The DUF4304 domain-containing protein from Micromonosporaceae presents a chemically mixed site. Basic and acidic side chains lie among exposed aromatic and aliphatic groups, spread over strands, loops and short helices. A binder has to cover the nonpolar patches while finding partners for the polar groups it takes out of water.

The target sequence is: MKVKQEFSRILEEELDGMRFRRRGTNWYRLGQEIYSIVNIQSSRWDSLFYVNLGFAPAGDVPGGWLAESKCMLRFRLEAIKRVRPDSLRLLDDSVISERGDQHWRSAVRTGLVLPIVEILKRADSVEGLRSLLETEISDRVMIHKDMRGFLALPE

The starting design, a 64-residue minibinder, is: MASDEDEDAFWDEAERRVHEFAKRNGLPLRMPDLTADELLEILRSVPGATPERLEDARHFYGPR

A model of the two together, with the target as the first chain:
């Protein structure tokens, strides 16, 4: 079982009904106030991949698509406080044996994917995203100055 | 556009250097937790390194 492909499948299953569109390794949604995107990025130098989350004011995404790397608010899966180091290690191997794949799927869903989905559910409004930044996300976040203004965050 | 290509080239090289630094020093590859001084030392010579991009890298690769 290839870990990146199976992680993507579980993520897509849990995003079902949340109005995300898919473009390659990206799942994105233009909401009323917030544009949201999840990106899976393969490392060019080993078998690792990264899970990147991006957000922008909806008014800054008139074409309905913005690459995660261009978003005004960006962080990785590791920045989500409830995501434990033990869960992150589930993504360290590129292949899981068929014997262990059901345990891996269950652990990934509960420890990694559902936390992502919860972020995305709450990040559909300015108030929700600000609350997340105050409570659920570490300070490993890139926030553009204009995004700080949009979210009314302290400087 | 050329500025978009320069930005992509910067971030590709930055990630390469951060990865190699973490590997050489036995740091976690997914979360290396580099100090501001370490990031400056690694990245200030990358073509396209601007003060803004170096500050962004500090927020992106720095300590949790």
């Amino acid at each position: 079982m290839k870990v990146k492909q199976e992680f993507s499948r579980i993520l897509e299953e849990e995003l079902d009904g949340m109005r995300f569109r898919r473009r390659g390794t990206n799942w994105y949604r233009l909401g009323q106030e917030i544009y949201s995107i999840v990106n899976i990025q393969s490392s060019r130098w080993d078998s690792l991949f990264y899970v990147n989350l991006g957000f922008a004011p909806a008014g800054d995404v008139p074409g309905g698509w913005l690459a995660e790397s261009k978003c005004m608010l960006r962080f990785r899966l590791e920045a989500i406080k409830r995501v434990r180091p033990d869960s992150l290690r589930l993504l360290d191997d590129s292949v899981i044996s068929e014997r262990g794949d059901q345990h891996w799927r269950s652990a990934v869903r509960t420890g990694l994917v559902l936390p992502i989905v919860e972020i995305l559910k709450r990040a559909d409004s300015v108030e929700g995203l600000r609350s997340l930044l105050e409570t659920e996300i570490s300070d490993r976040v890139m926030i553009h100055k204009d995004m700080r203004g949009f979210l009314a965050l302290p400087e | 556009m050329a500025s978009d290509e320069d930005e992509d080239a910067f971030w590709d090289e930055a990630e390469r250097r951060v990865h190699e630094f973490a590997k050489r020093n036995g740091l976690p590859l997914r979360m290396p937790d580099l100090t501001a001084d370490e990031l400056l030392e690694i990245l200030r010579s990358v073509p396209g390194a601007t003060p803004e991009r170096l500050e962004d890298a500090r927020h992106f690769y720095g300590p949790r």

The binder's first helix lies along target K70, R44, W45 and D46. The following loop reaches toward target E78 and D92, and the third helix meets target R140 and M142. Each variant is compared with the reference, meaning the best design up to that point. All structures and effects on binding described here come from computation, not measurement.

## Variant 1: R64->D

The binder's last residue, R64, rests against target R140. Changing it to aspartate leaves predicted binding unchanged, and the reference stays. D64 finds no lasting partner, probably because the chain end is too mobile to exploit the opposite charge.

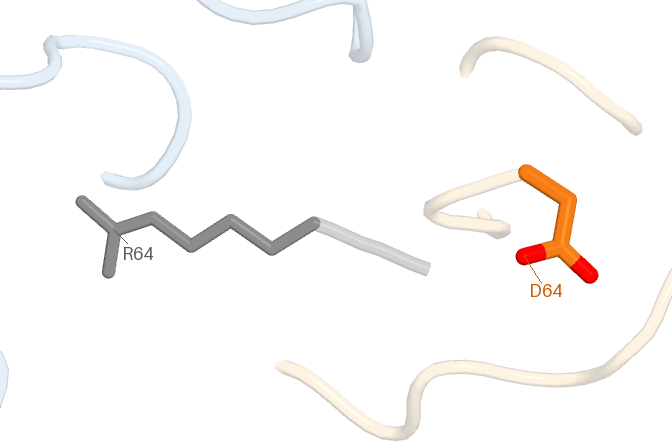
R64->D with the old binder laid onto the new pose, the old side chain in gray and the new in orange; target residues, blue in these close-ups, are too distant to be drawn here. Throughout, dashed lines are the polar contacts of just the one model drawn; a bond that most other predictions lack is treated as absent in the text.

## Variant 2: D4->N

In the first helix, binder D4 forms a salt bridge with target K70. The asparagine variant ranks level with the reference and is not adopted. N4 only grazes K70, so this ion pair seems dispensable, perhaps because neighbouring binder acids can serve the same lysine.

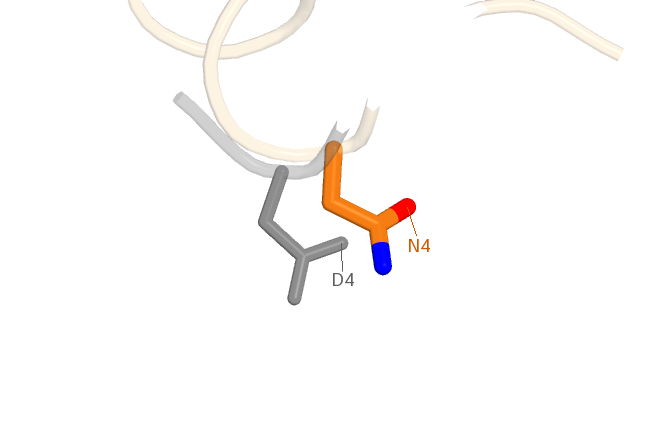
D4->N with the old binder laid onto the new pose and no target residue near enough to draw.

## Variant 3: R16->K

Binder R16, further along that helix, packs against target W45. With lysine in its place, computed binding goes up, and this variant becomes the reference. K16 still lies on the indole, a surface that suits its methylene chain and positive charge. Binder D12 loses its salt bridge to target R44, and binder G62 its backbone hydrogen bond to target R140, so the contacts do not explain the gain.

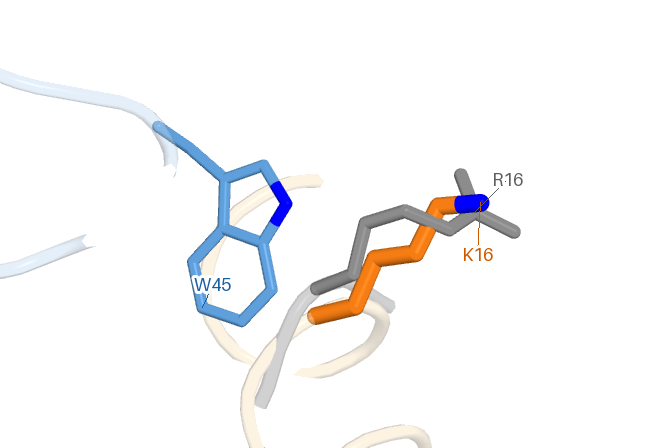
R16->K beside target W45.

## Variant 4: D8->L

In this reference, binder D8 of the first helix pairs with target K70. Leucine here comes out behind in the prediction and is discarded. The variant has no reliable pose to inspect. Removing a salt bridge that is in use, with nothing to make up for it, is one possible cause.

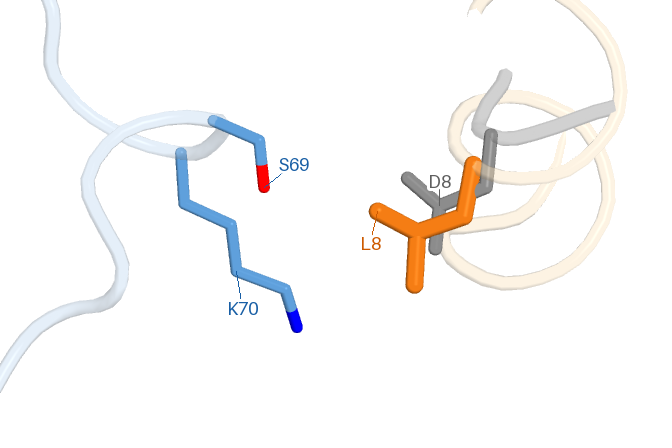
D8->L with target S69 and K70.

## Variant 5: E15->Q

Binder E15, in the middle of the first helix, packs on target W45 and forms a salt bridge with target R76. Predicted binding is reduced by glutamine, so the change is dropped. Q15 lies against target W45 and Y50 and hydrogen bonds to Y50 and R76. The amide fits, but neutral hydrogen bonds apparently do not replace a negative charge beside the arginine.

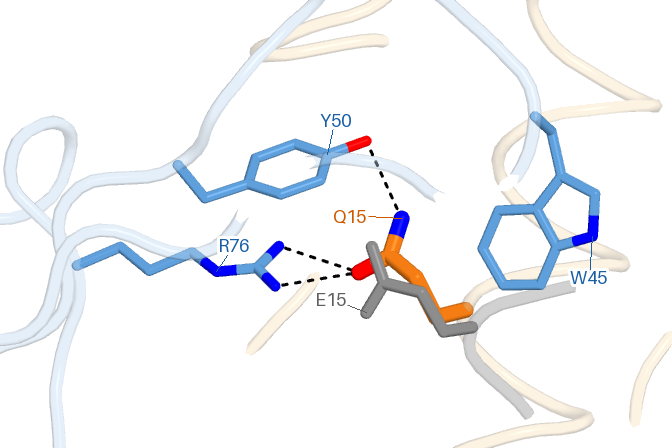
E15->Q among target W45, Y50 and R76.

## Variant 6: R30->H

From the loop after the first helix, binder R30 hydrogen bonds to the backbone of target F49 and L91, packs against E78, L88 and L91, and forms a salt bridge with D92. The histidine variant ranks far worse and is rejected. Its placement on the target is uncertain. Histidine is short and mostly neutral, so it probably cannot satisfy the acids and backbone carbonyls that arginine reaches.

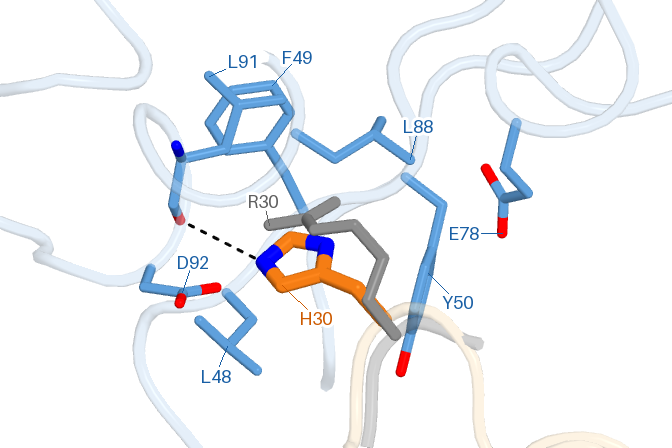
R30->H with target F49, E78, L88, L91 and D92 among the surrounding residues.

## Variant 7: L29->P

Binder L29, in the same loop, packs on target L48. Proline makes no appreciable difference to predicted binding, and leucine stays. P29 keeps the nonpolar contact. Binder D12 regains its salt bridge to target R44 while binder D33 loses one to target R140, effects that may cancel.

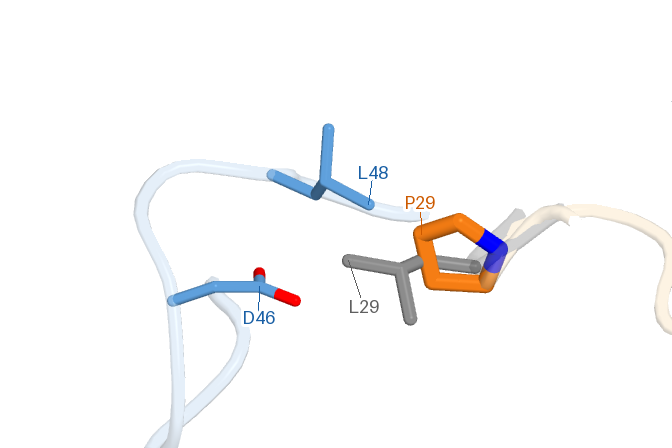
L29->P near target D46 and L48.

## Variant 8: R30->F

Phenylalanine now replaces binder R30, which links the backbone of target F49 and L91 with the carboxylate of D92. This variant scores far below the reference and is set aside. Again the model yields no trustworthy pose. A phenyl ring might suit the nearby leucines, but it offers neither charge nor hydrogen bond donors, which this pocket appears to want.

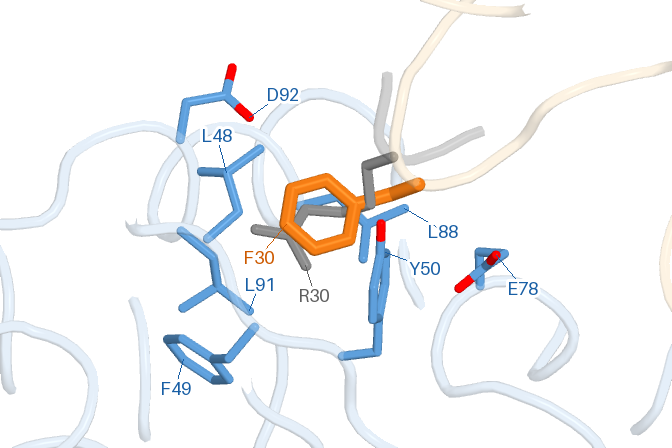
R30->F in the pocket that includes target F49, E78, L91 and D92.

## Variant 9: H59->M

Binder H59, in the third helix, makes only glancing contact with target D139, R140 and V141. With methionine, predicted binding is greatly improved, and the variant takes over as the reference. M59 packs against target M142 and I143, and its backbone hydrogen bonds to that of V141. A flexible nonpolar chain probably settles onto this hydrophobic stretch better than a polar ring, drawing the backbones together.

The rest of the interface adjusts too. Binder D12 and K23 gain salt bridges to target R44 and D46, and binder E15 packs on target Y50. Binder R30 leaves target L88, and binder D33 loses its pairing with target R140.

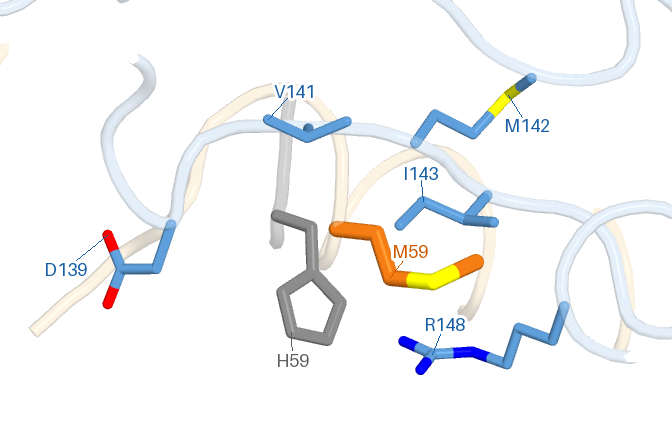
H59->M with target D139, V141, M142, I143 and R148.

## Variant 10: L29->P

Proline is tried in the new reference, where binder L29 still packs on target L48. Computed binding goes down, and the change is not kept. P29 holds the L48 contact, but target D46 trades its salt bridge with binder K23 for a hydrogen bond with binder H19. That exchange may account for the cost, since the contact at position 29 itself survives.

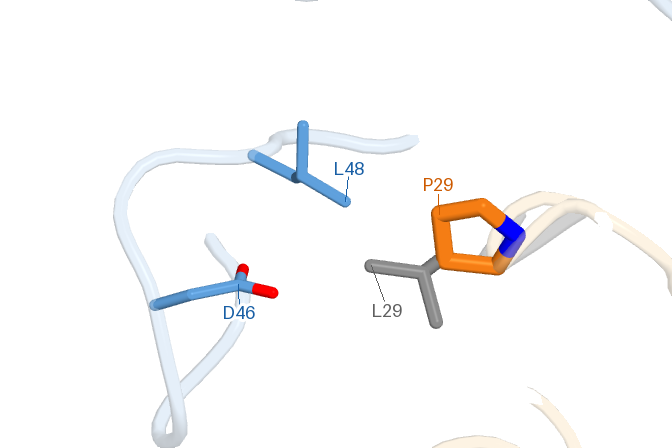
L29->P with target D46 and L48.

## Variant 11: E15->D

Binder E15 now hydrogen bonds to target Q41 and Y50, packs on W45 and Y50, and pairs with R76. Aspartate, one methylene shorter, comes out ahead in the prediction and is carried forward. D15 keeps Q41, W45 and the R76 salt bridge, though not the hydrogen bond to Y50.

Unlike glutamine, it preserves the charge, and its shorter reach may seat the helix differently. Binder R30 gains a salt bridge to target E78, and binder H19 a hydrogen bond to target D46. Binder D8 turns from target K70 to S69, and binder L29 eases off target L48.

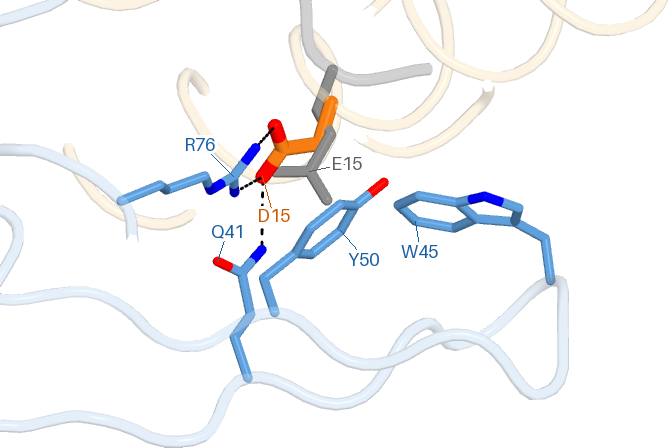
E15->D among target Q41, W45, Y50 and R76.

## Variant 12: L29->P

Binder L29 now merely brushes target L48. With proline substituted, predicted binding is unchanged, so the reference stands. P29 makes the same faint contact. Across these backgrounds, proline is at best neutral.

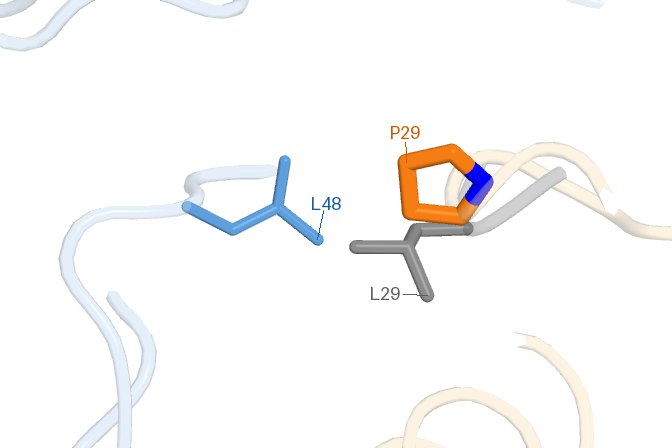
L29->P next to target L48.

## Variant 13: D8->Y

Binder D8 now hydrogen bonds to target S69. The tyrosine variant ranks better and becomes the reference. Y8 only skims target S42 and S69, so its contacts give no clear reason for the gain. The contrast with leucine may reflect the background: that change removed a salt bridge to target K70, whereas here the aspartate has already given it up.

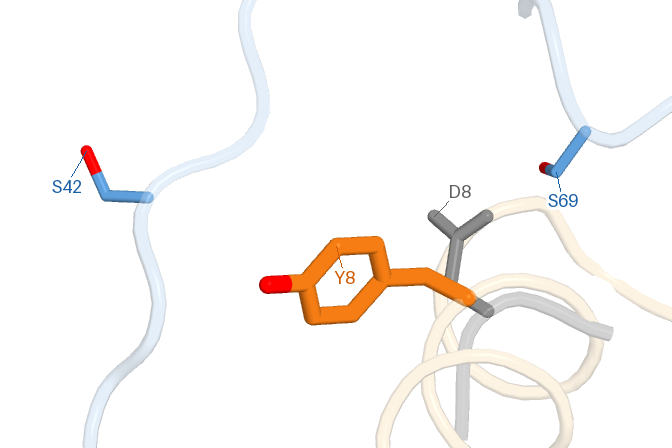
D8->Y with target S42 and S69.

## Variant 14: R30->W

Binder R30 now pairs with both target E78 and D92, packs on L48, E78 and L91, and hydrogen bonds to the backbone of F49 and L91. Tryptophan scores below the reference, and arginine is retained. W30 keeps the hydrogen bond to F49 and packs against E78, L91 and D92, but the salt bridges and the hydrogen bond to L91 are gone. Its indole NH may explain why it suffers less than histidine or phenylalanine did, although the background also differs.

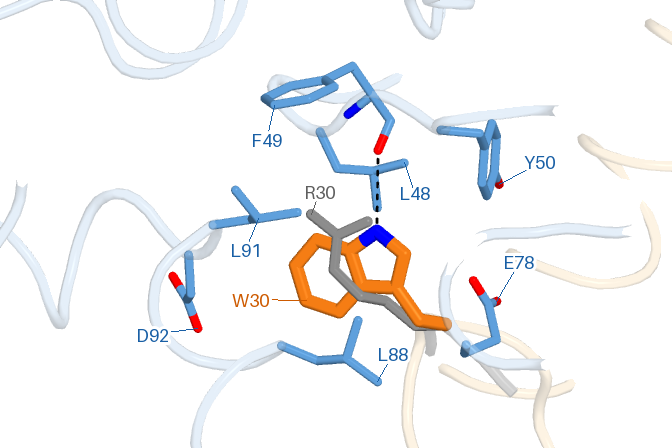
R30->W with target L48, F49, E78, L91 and D92 among the residues shown.

## Variant 15: S3->M

Binder S3, just before the first helix, lies at the edge of target K70. Methionine reduces predicted binding and is not adopted. M3 gains no real contact, and binder A2 loses its backbone hydrogen bond to K70. Serine often caps the start of a helix, so replacing it may unsettle this end.

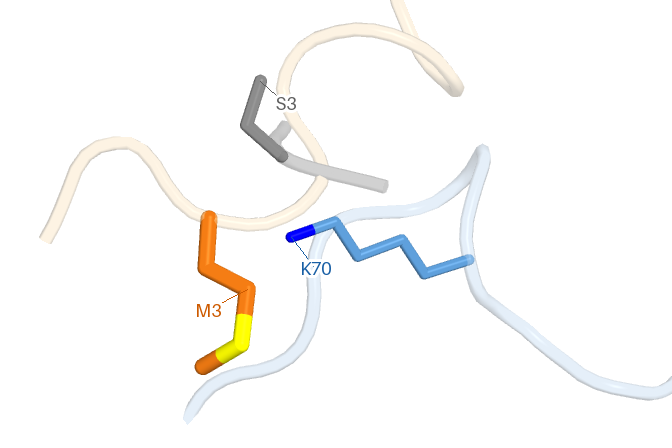
S3->M near target K70.

## Variant 16: Y61->V

Binder Y61, in the third helix, hydrogen bonds through its backbone to target R140. With valine, computed binding goes down sharply, and tyrosine stays. The backbone bond survives, but the first helix shifts: binder E7, W11 and D15 lose their packing on target K70, R74 and W45, respectively, while binder D12 gains contacts with target R44 and W45. The ring may support the binder's own fold, which a small, beta-branched residue could disturb.

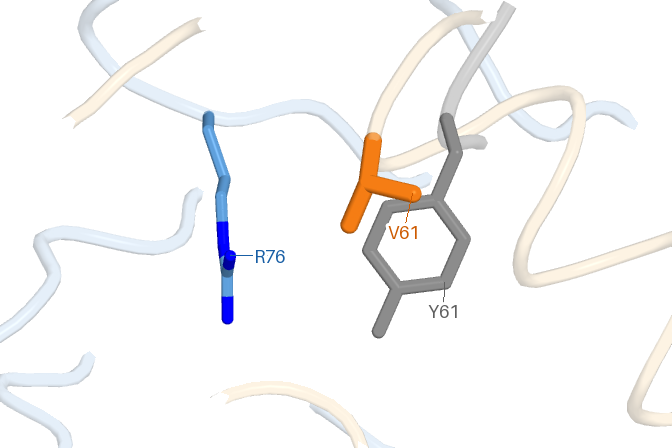
Y61->V with target R76.

## Variant 17: D15->M

Binder D15 hydrogen bonds to target Q41, packs on W45 and Y50, and pairs with R76. The methionine variant falls far behind in the prediction and is rejected. M15 packs against target Q41, S42 and Y50 without the hydrogen bond or salt bridge. Binder D4 and E7 also lose their packing on target K70, and binder W11 on target R74. Taken with glutamine, this suggests that the position needs a carboxylate.

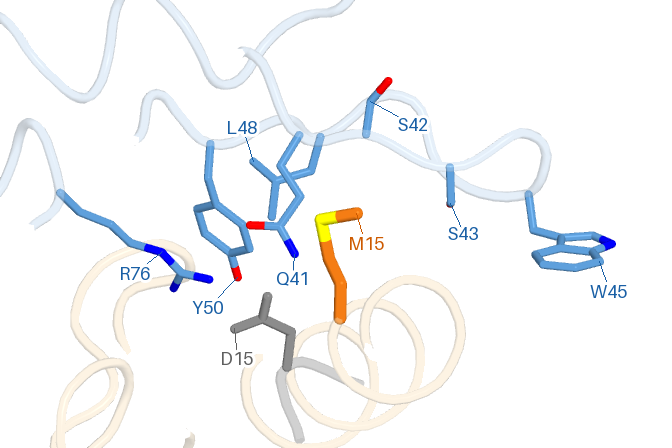
D15->M surrounded by target Q41, S42, S43, W45, L48, Y50 and R76.

## Variant 18: G62->V

Binder G62, just past the third helix, lightly touches target R140. Valine ranks far worse, leaving the reference in place. V62 is no better engaged, and the first helix rearranges. Binder E5 and Y8 find target R44, while binder D4, D15 and H19 lose contacts with target K70, W45 and D46, respectively. Glycine can adopt backbone angles that valine resists, so strain at the helix end is a plausible cause.

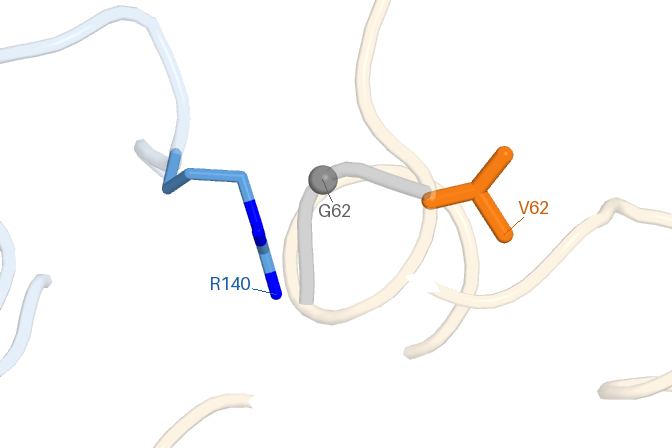
G62->V beside target R140.

## What the target asks of a binder

The best design is variant 13, which carries R16->K, H59->M, E15->D and D8->Y. It ranks far better than the start, and its interface is predicted with confidence.

Its sequence is: MASDEDEYAFWDEADKRVHEFAKRNGLPLRMPDLTADELLEILRSVPGATPERLEDARMFYGPR

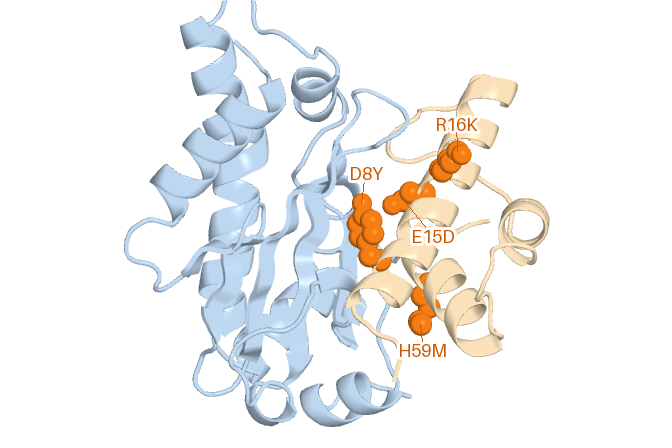
The final complex, with the target in pale blue, the binder in pale orange and the side chains that differ from the start as orange spheres.

The predictions favor a binder held chiefly at positions 15, 30 and 59. Position 15 needs a carboxylate, preferably aspartate, facing target R76 and Q41. Position 30 needs arginine to meet target E78 and D92 and the backbone of F49 and L91. Position 59 does best with a flexible nonpolar side chain, methionine, on target M142 and I143.

Around these, the predictions favor lysine at 16 against target W45 and, less explicably, tyrosine at 8. In the final model, binder W11 and F60 cover target R74, with F60 also reaching F75, R76 and M142, while binder H19 and K23 engage target D46. These positions were not varied.

The changes to avoid are those that neutralize position 15 or put an aromatic ring at 30. Binder S3, Y61 and G62 are also best kept, since replacing them lowers predicted binding despite their sparse contact with the target. Proline at 29 brings no benefit, and the charges at binder positions 4 and 64 appear to matter little.